An arginine on a helix of the target, the anti-sigma factor antagonist from Clostridia, stands between a pair of serines and a hydrophobic patch. Together they form the site for the binder, a nanobody. Every structure here, and every gain, loss or tie, is a computed estimate rather than a measurement.

Target sequence: MLNIEKITEDGVLTVLLDGKLDTGTTPELSAAVENDAETAEKIIIDMENLKYISSAGLRLLLSLHKKMMPKEGLIIKNVNETNMEIFEFTGFADILNIE

Starting nanobody: QVQLQESGGGLVQAGGSLRLSCAASERTEDLGIMGWFRQGPGKEREFAAAIRVILGRTYYADSVKGRFTISRDNDKNTVYLQMNSLKPDDTAVYYCAATDDLIVPYIGNEEEYEYWGQGTQVTVSS

Structure prediction before any mutation:
């Protein structure tokens, strides 16, 4: 289960995630941000309430990272210990901008 | 369905070198992890080397560290295994394997790999 809240202000899309980003929920996030990502200059993903991220979720974050590279970028915030270990284990901590 | 095709096997004298290739039918970035396993005469199949294709991290079995080098060419959807200082004990069928799962706790565990090639024979004579 994943709850997605979006806030758009001055070209910045902030996305608040609550639950799990896995094979079943990743399409929901992809669909939820598809149009906003085209017009946003920066995307902030707040993972404070995200319990877990899977391979499908990682691939979506990579896709968003690449899409935002010519703009102001993708920023990941408030990563819990479990998900930070996943980012570090997989090497994604080396590419993603994590605050 | 991902298809993997190995090439480069053959007969070589001890101390020699061979380079194996594994061509994938899909983009290697979409696979995520690619590796090599080998099965010698009368032995169980064992891990040799693997690479996380997106960022290029490499992993080796202790028995091949320092002698084998795994690398990738994403433009050709191909992974290579450079085998140097070959020994008779390196004689085996070498299998290319891949998975699209990025979160793999034991990269040397063959059960983590979904796609397998047919294998290529490497024979090292004394």
């Amino acid at each position: 289960m994943l709850n997605i809240e979006k806030i758009t202000e001055d070209g910045v899309l902030t996305v608040l995630l609550d639950g799990k980003l896995d094979t079943g929920t990743t399409p929901e996030l992809s669909a939820a941000v598809e149009n906003d990502a085209e017009t946003a200059e920066k995307i902030i993903i707040d993972m404070e309430n995200l319990k877990y991220i899977s391979s499908a979720g990682l691939r979506l974050l990579l896709s968003l990272h690449k899409k935002m590279m010519p703009k102001e970028g993708l920023i990941i915030k408030n990563v819990n210990e479990t998900n930070m270990e996943i980012f570090e284990f997989t090497g994604f901590a080396d590419i993603l901008n994590i605050e | 369905q991902v298809q993997l095709q190995e090439s480069g096997g053959g007969l070589v004298q001890a101390g020699g070198s061979l380079r194996l290739s594994c061509a994938a039918s899909e983009r290697t970035e979409d696979l995520g992890i690619m590796g090599w396993f080998r099965q010698g005469p009368g032995k169980e199949r064992e891990f040799a080397a693997a690479i996380r294709v997106i960022l290029g991290r490499t992993y080796y079995a202790d028995s091949v560290k320092g002698r084998f080098t795994i690398s990738r060419d994403n433009d050709k959807n191909t992974v290579y295994l450079q085998m140097n200082s070959l020994k008779p004990d390196d004689t085996a069928v070498y299998y290319c394997a891949a998975t699209d799962d990025l979160i793999v706790p034991y990269i040397g565990n063959e059960e983590e790999y979904e796609y397998w090639g047919q294998g290529t024979q490497v024979t090292v004579s004394s």

Numbering is sequential along each chain, not by an antibody scheme. The target's arginine, Arg59, hydrogen bonds to the binder's backbone at Glu29 and Asp30 in CDR1 and Asp100 in CDR3. Binder Leu102 and Ile103 lie near target Ser55 and Leu58, while CDR2 reaches target Leu62, Gly91 and Ile95. Each trial mutates the parent, meaning the best design so far, and is compared with it.

In trial 1, Leu55Arg with Ile103Val seems to diminish predicted affinity sharply. In the parent, binder Leu55 rests against target Gly91 and Ile95, and Ile103 against target Ser54, Leu58 and Ile86. The variant has no reliable placement, so a penalty for putting charge on a nonpolar surface is only a guess. The parent stays.

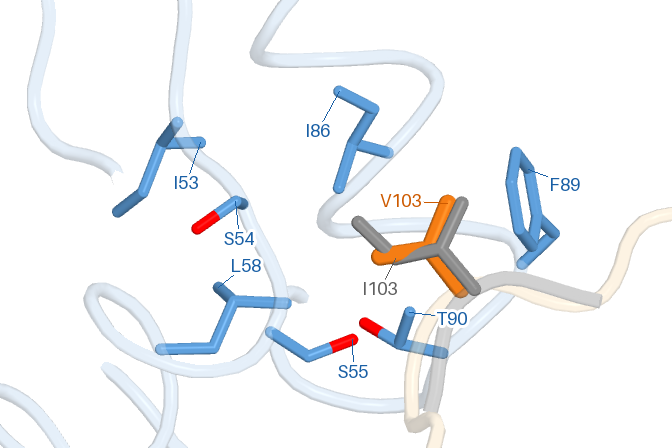
Ile103Val near target Ser54, Leu58 and Ile86, with the old side chain gray, the new one orange and target residues blue. Only one of the repeated predictions is pictured each time, with dashes for its possible hydrogen bonds; the text counts only contacts that most of the models share.

Due to Arg52Pro and Leu55Phe in trial 2, the modelled interaction is badly undermined. Binder Arg52 only grazes target Phe89 and Thr90 in the parent, and no trustworthy complex emerges afterward. Proline may distort CDR2, or phenylalanine may crowd target Gly91 and Ile95. Neither mutation is kept.

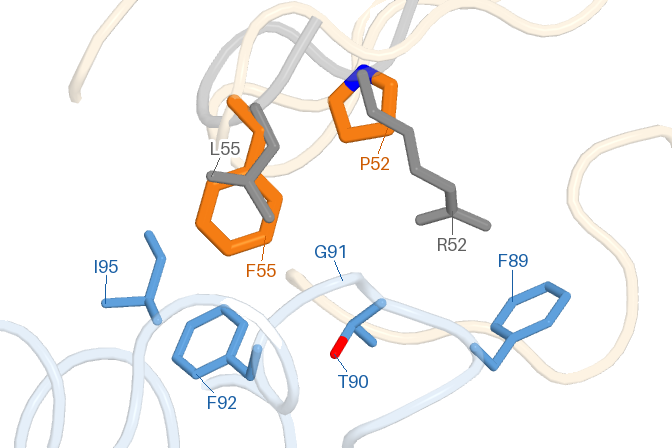
Arg52Pro and Leu55Phe beside target Phe89, Thr90, Gly91 and Ile95.

Trial 3 tries Leu55Val with Ile103Tyr; binding to the target drops, per model. Val55 keeps the leucine's partners and adds target Phe92. Tyr103 extends its packing to target Thr90, but trades a backbone hydrogen bond with target Ser55 for a bond to the backbone of target Ile53. That exchange may be a poor one, and the pair is dropped despite its wider contact.

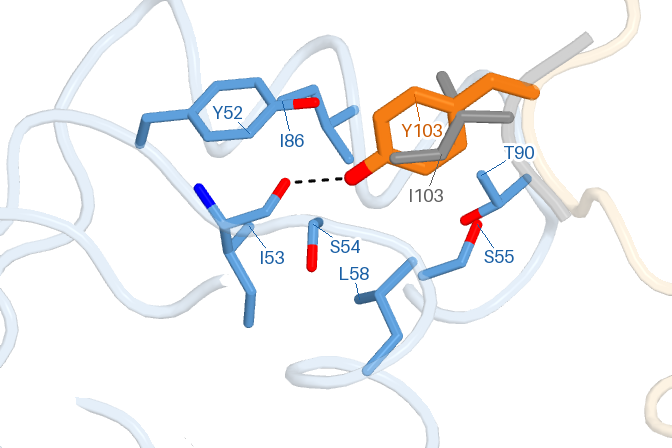
Ile103Tyr among target Ile53, Ser54, Ser55, Ile86 and Thr90.

In trial 4, Leu31Glu with Gly32Val appears to lower computed affinity. Both original residues skim target Arg59. Glu31 now bonds to it through the backbone, while Val32 finds no lasting partner. Binder Glu29 and Asp30 lose their own backbone bonds to that arginine, which may outweigh new CDR2 contacts with target Thr90 and Phe92. The parent is unchanged.

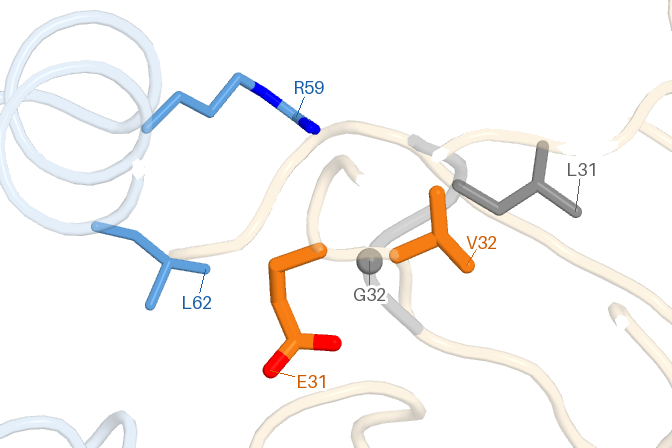
Leu31Glu and Gly32Val near target Arg59 and Leu62, with the old binder laid onto the new pose.

With Asp30Glu and Ile103Leu in trial 5, the predicted interaction is essentially undisturbed. Position 30 loses its backbone bond to target Arg59. Leu103 still meets target Ser54 and Ile86 but lets go of Ser55 and Leu58, while binder Leu55 picks up target Phe92. The contacts do not explain why these losses cost so little. The starting design remains the parent.

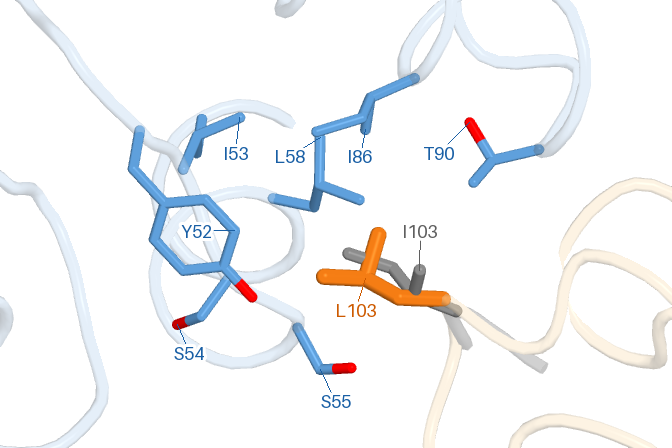
Ile103Leu beside target Ser54, Ser55, Leu58 and Ile86.

Trial 6 tries Gly32Tyr with Asp101Asn; binding drops steeply, per model. In the parent, Gly32 lies at the fringe of target Arg59 and Asp101 hydrogen bonds to target Ser55. The variant cannot be placed with confidence and is discarded. Tyrosine may not fit where glycine sits, or the neutral amide may accept the serine's hydrogen bond less well.

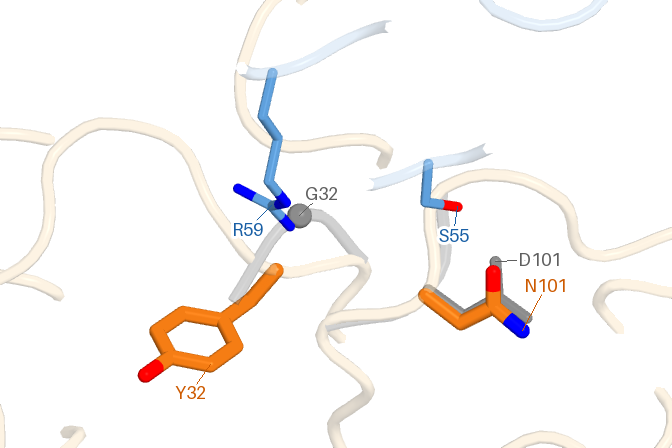
Gly32Tyr and Asp101Asn near target Ser55 and Arg59, with the variant laid onto the parent's pose.

In trial 7, Ile103Thr with Pro105Arg seems to enhance predicted affinity. Of the isoleucine's contacts, Thr103 retains only target Ser54. Arg105, however, lies against target Phe89, which proline hardly reaches, and binder Leu55 adds target Phe92. Arginine's long chain and flat, charged tip suit an aromatic ring, although the credit cannot be divided between the mutations. Both pass into the new parent.

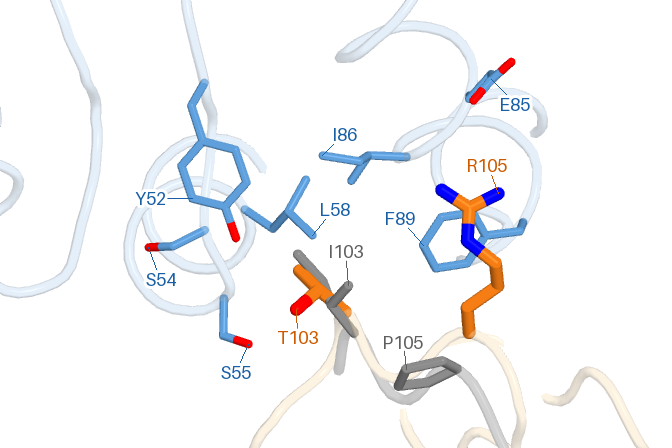
Ile103Thr and Pro105Arg with target Ser54, Glu85, Ile86 and Phe89.

Due to Asp30Arg and Asp101His in trial 8, the computed interaction is severely weakened. Position 30 leaves target Arg59 for Thr23, and His101 loses the bond to target Ser55. The nanobody shifts, bringing its Ile54 against target Ser55, Leu58 and Arg59 and breaking hydrogen bonds made by its Arg57 and Asp100. Removing acids near a positive target residue plausibly contributes. The parent stands.

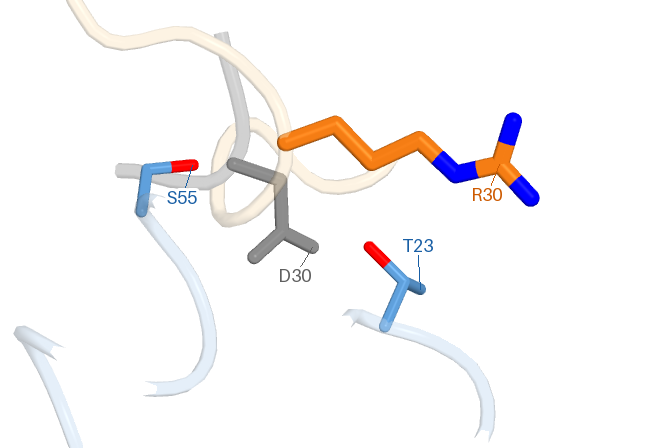
Asp30Arg with target Thr23 and Ser55, with the old binder laid onto the new pose.

Trial 9 tries Asp101Leu with Arg105Phe; modelled binding falls far below the parent's. No dependable pose remains to inspect. Leucine's side chain cannot replace the aspartate's hydrogen bond to target Ser55, and phenylalanine removes a positive charge beside target Phe89. Either could matter, and both are set aside.

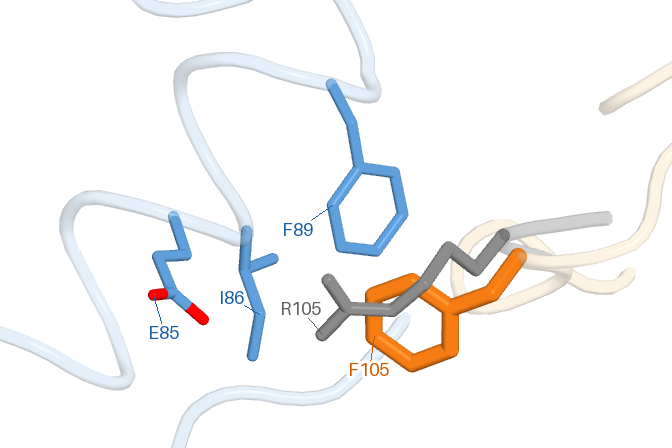
Arg105Phe near target Glu85, Ile86 and Phe89, with the variant laid onto the parent's pose.

In trial 10, Glu29Asp with Arg105Leu seems to cut expected affinity heavily. Asp29 loses the backbone bond to target Arg59, whereas Leu105 still leans on target Phe89. The cost may lie in a loosened CDR1, or in position 105 needing more than nonpolar contact. The parent keeps Glu29 and Arg105.

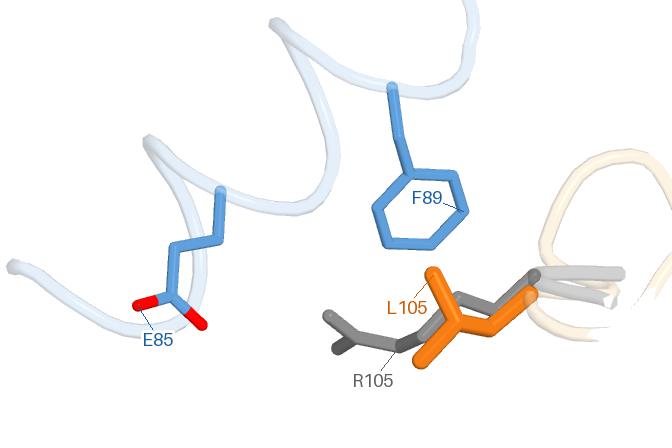
Arg105Leu beside target Glu85 and Phe89.

Due to Arg52Asn and Thr103Ser in trial 11, the predicted interaction is greatly undermined. In this parent, Arg52 bonds to the backbone of target Phe89 and lies along Phe89 and Thr90; the shorter asparagine scarcely reaches Thr90. Ser103 still touches target Ser54. Binder Tyr59 and Ile107 move onto target Phe89, but contacts with target Arg59, Ile95 and Ser55 lapse elsewhere, suggesting a disturbance across the interface. Neither mutation advances.

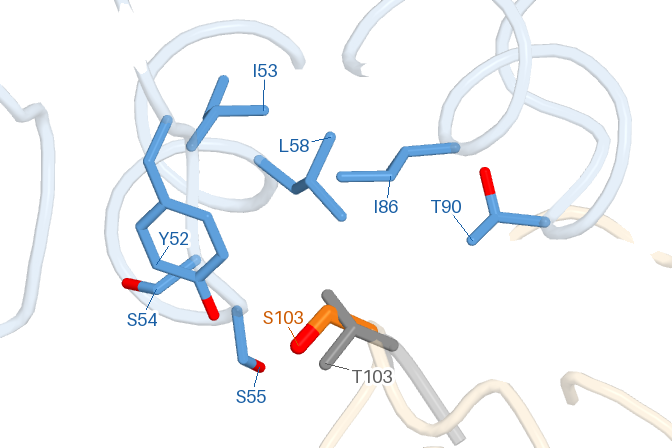
Thr103Ser near target Ser54, Ser55 and Leu58.

Trial 12 tries Leu55Ile with Leu102Ala; binding drops sharply, per model. Ile55 preserves the contacts with target Gly91, Phe92 and Ile95. Ala102 holds on to target Ser55 but no longer reaches Leu58, Arg59 or Phe92. Binder Asp100 switches its backbone bond from target Arg59 to Ser55, and Asp101 loses its bond. An underfilled hydrophobic patch is the likeliest reading. The parent stays.

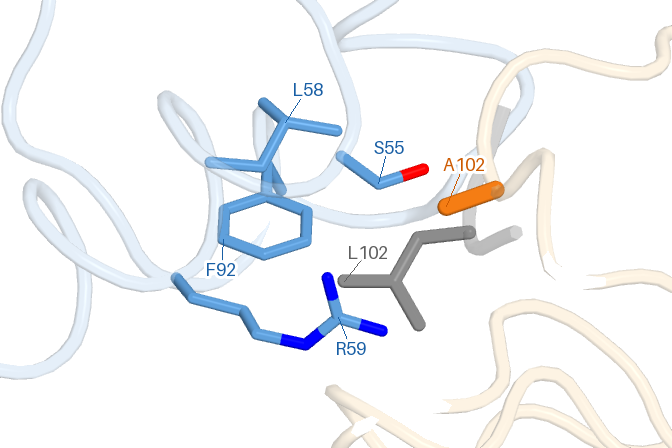
Leu102Ala facing target Ser55, Leu58, Arg59 and Phe92.

In trial 13, Leu55Asp with Arg105Asn appears to diminish computed affinity greatly. The parent's residues cover target Gly91, Phe92 and Ile95, and Phe89, respectively, but the variant settles into no credible pose. Aspartate may be unwelcome on a nonpolar surface near target Asp94, and asparagine may fall short of Phe89. Both are discarded.

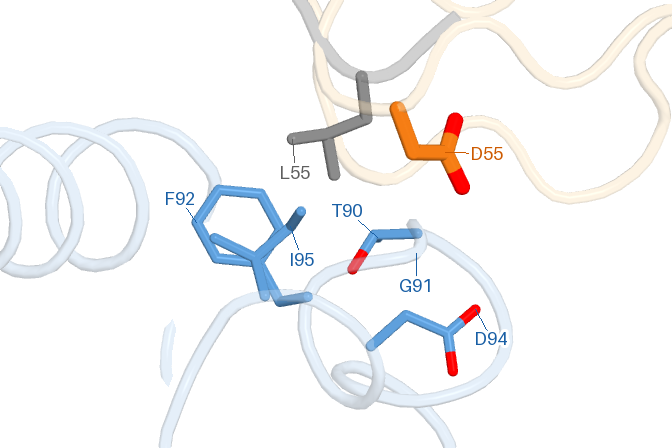
Leu55Asp near target Gly91, Phe92, Asp94 and Ile95.

Due to Leu55Gly and Leu102Phe in trial 14, the modelled interaction is reinforced. Phe102 keeps the backbone bond to target Ser55 and lays its ring against Leu58, Arg59 and Phe92. Gly55 only brushes the target, but neighbouring Ile54 gains packing with target Leu62 and Gly91, and binder Asp30 forms a salt bridge with target Lys66. Binder Glu29 and Arg57 give up hydrogen bonds. The ring may fill the patch better while glycine lets CDR2 settle, though neither effect is isolated. This variant becomes the parent.

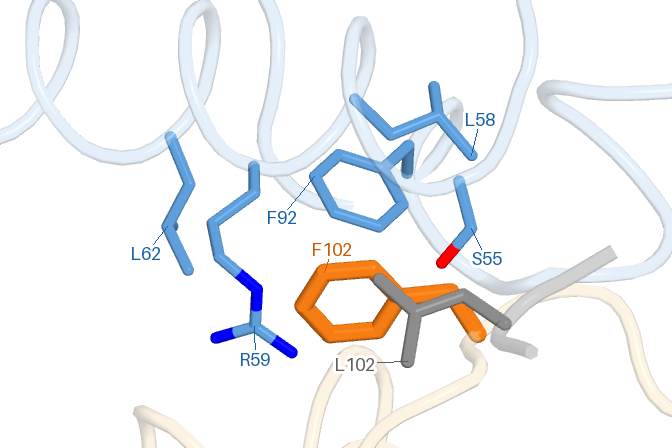
Leu102Phe among target Ser55, Leu58, Arg59, Leu62 and Phe92.

Trial 15 tries Arg57Asp with Phe102Glu; predicted binding falls steeply. Position 57 has little contact before or after. Glu102 gains a salt bridge with target Arg59 but loses Leu58, and the binder's Asp30 and Ile54 release target Lys66 and Gly91. A charge pair probably cannot repay burying a carboxylate among hydrophobic residues. The parent is retained.

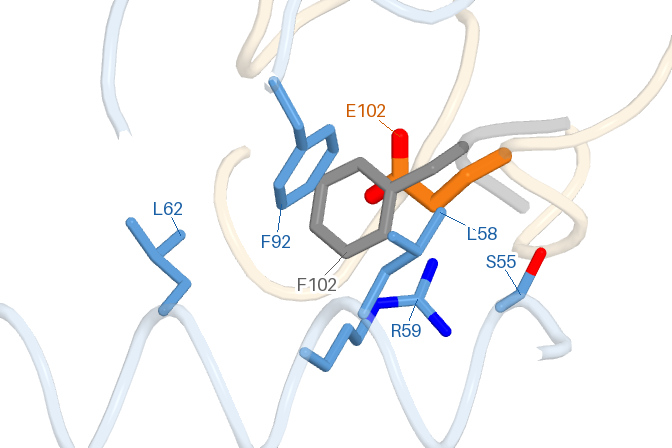
Phe102Glu beside target Leu58, Arg59 and Phe92.

In trial 16, Asp30Glu with Leu31Phe seems to raise predicted affinity. Glu30 maintains both the backbone bond to target Arg59 and the salt bridge with Lys66. Phe31 just grazes Arg59, where leucine has no stable contact. Binder Glu29 gains a salt bridge with that arginine, although binder Arg27 also brings a like charge close. CDR1 may be better seated overall, and both mutations are carried forward.

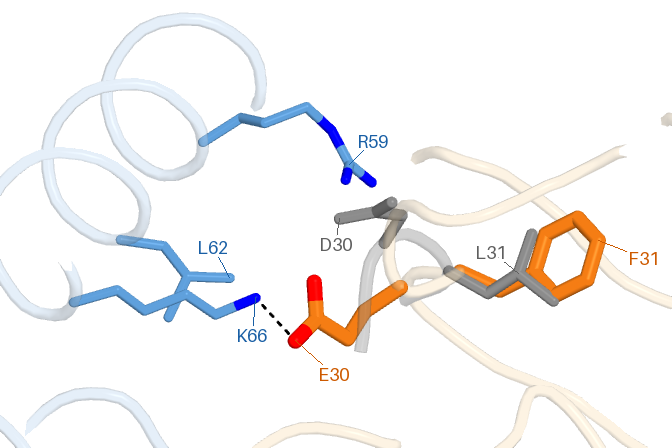
Asp30Glu and Leu31Phe with target Arg59, Leu62 and Lys66.

Due to Asp100Glu and Phe102Pro in trial 17, the computed interaction is deeply undermined. Glu100 loses the backbone bond to target Arg59. Pro102 touches target Ser55 and Phe92 but gives up Leu58, Arg59 and the backbone bond to Ser55, consistent with proline's lack of an amide hydrogen. Binder Glu29 and Glu30 also lose their bonds to Arg59. The pair is dropped.

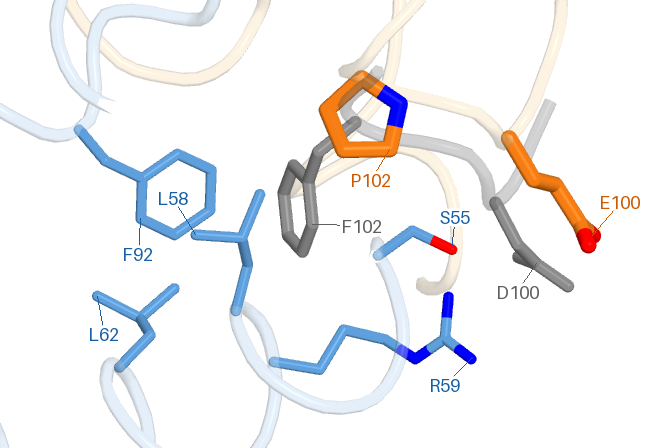
Asp100Glu and Phe102Pro near target Ser55, Leu58, Arg59 and Phe92.

Trial 18 tries Glu30Asp with Phe102Leu; binding drops a long way, per model. Both mutations restore starting residues. Asp30 keeps its bond to target Arg59 but misses Lys66, while Leu102 meets all the phenylalanine's partners. Binder Glu29 loses its salt bridge, and Ile54 leaves target Gly91. The larger residues may help hold the surrounding loops in place, and the parent keeps them.

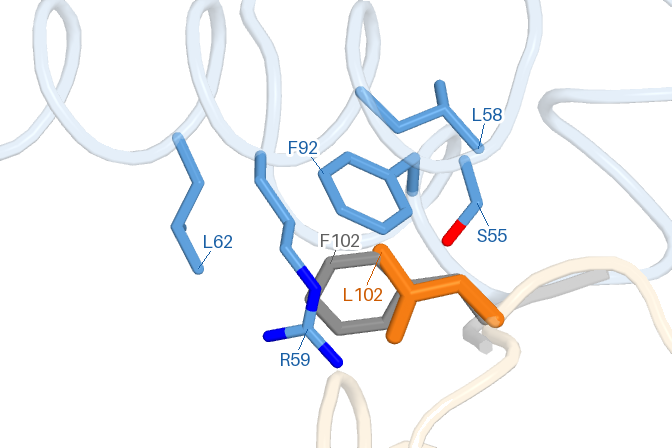
Phe102Leu facing target Ser55, Leu58, Arg59 and Phe92.

In trial 19, Arg52Asn with Thr103Ser, now on the current parent, again seems to diminish predicted affinity greatly. Beforehand, Arg52 holds target Phe89 and Thr90, and Thr103 touches target Ser55. This time the variant has no convincing placement. Losing the arginine's reach is a plausible cause, but the two mutations are never tested apart. The parent stays.

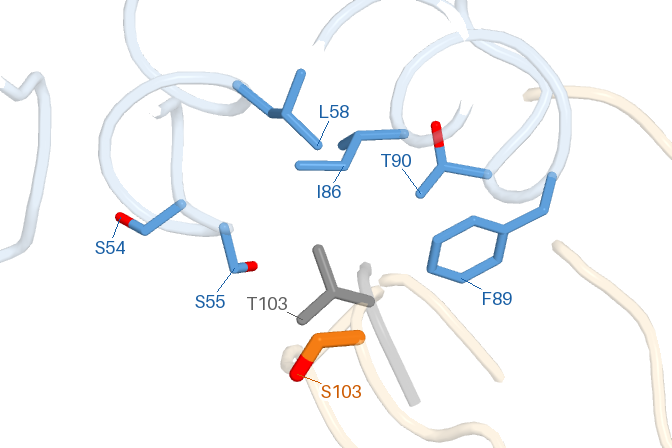
Thr103Ser near target Ser54, Ser55 and Ile86, with the variant laid onto the parent's pose.

The best design overall is the one from trial 16, carrying Asp30Glu, Leu31Phe, Leu55Gly, Leu102Phe, Ile103Thr and Pro105Arg. It is predicted to bind far better than the start, with a confidently modelled interface.

Final nanobody: QVQLQESGGGLVQAGGSLRLSCAASERTEEFGIMGWFRQGPGKEREFAAAIRVIGGRTYYADSVKGRFTISRDNDKNTVYLQMNSLKPDDTAVYYCAATDDFTVRYIGNEEEYEYWGQGTQVTVSS

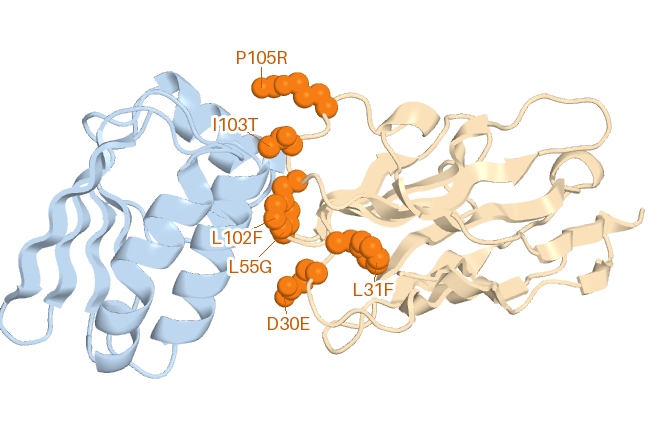
The whole final complex, with the target pale blue, the binder pale orange and side chains that differ from the start as orange spheres.

Against this target, the predictions favor a large hydrophobic residue at binder position 102, with phenylalanine the best of those tried. It covers target Leu58, Arg59 and Phe92 while its backbone bonds to Ser55. Beside it, they favor Asp100 and Asp101, which bond to target Arg59 and Ser55, and they accept a modest threonine at 103. In CDR1, glutamates at 29 and 30 pair with target Arg59 and Lys66. Arginines at 52 and 105 lie against target Phe89, the first bonding to its backbone and the second forming a salt bridge with target Glu85. Binder Ile54 covers target Leu62, Gly91, Phe92 and Ile95, so in this setting glycine suffices at 55.

The predictions disfavor designs with alanine, proline or glutamate at 102, a replacement for Asp101, a shorter residue at 52, bulk at 32 or charge at 55. They also tend to disfavor changes that strip several backbone bonds from target Arg59, even when new contacts appear elsewhere. Because the mutations come in pairs, each preference at a single position remains an inference.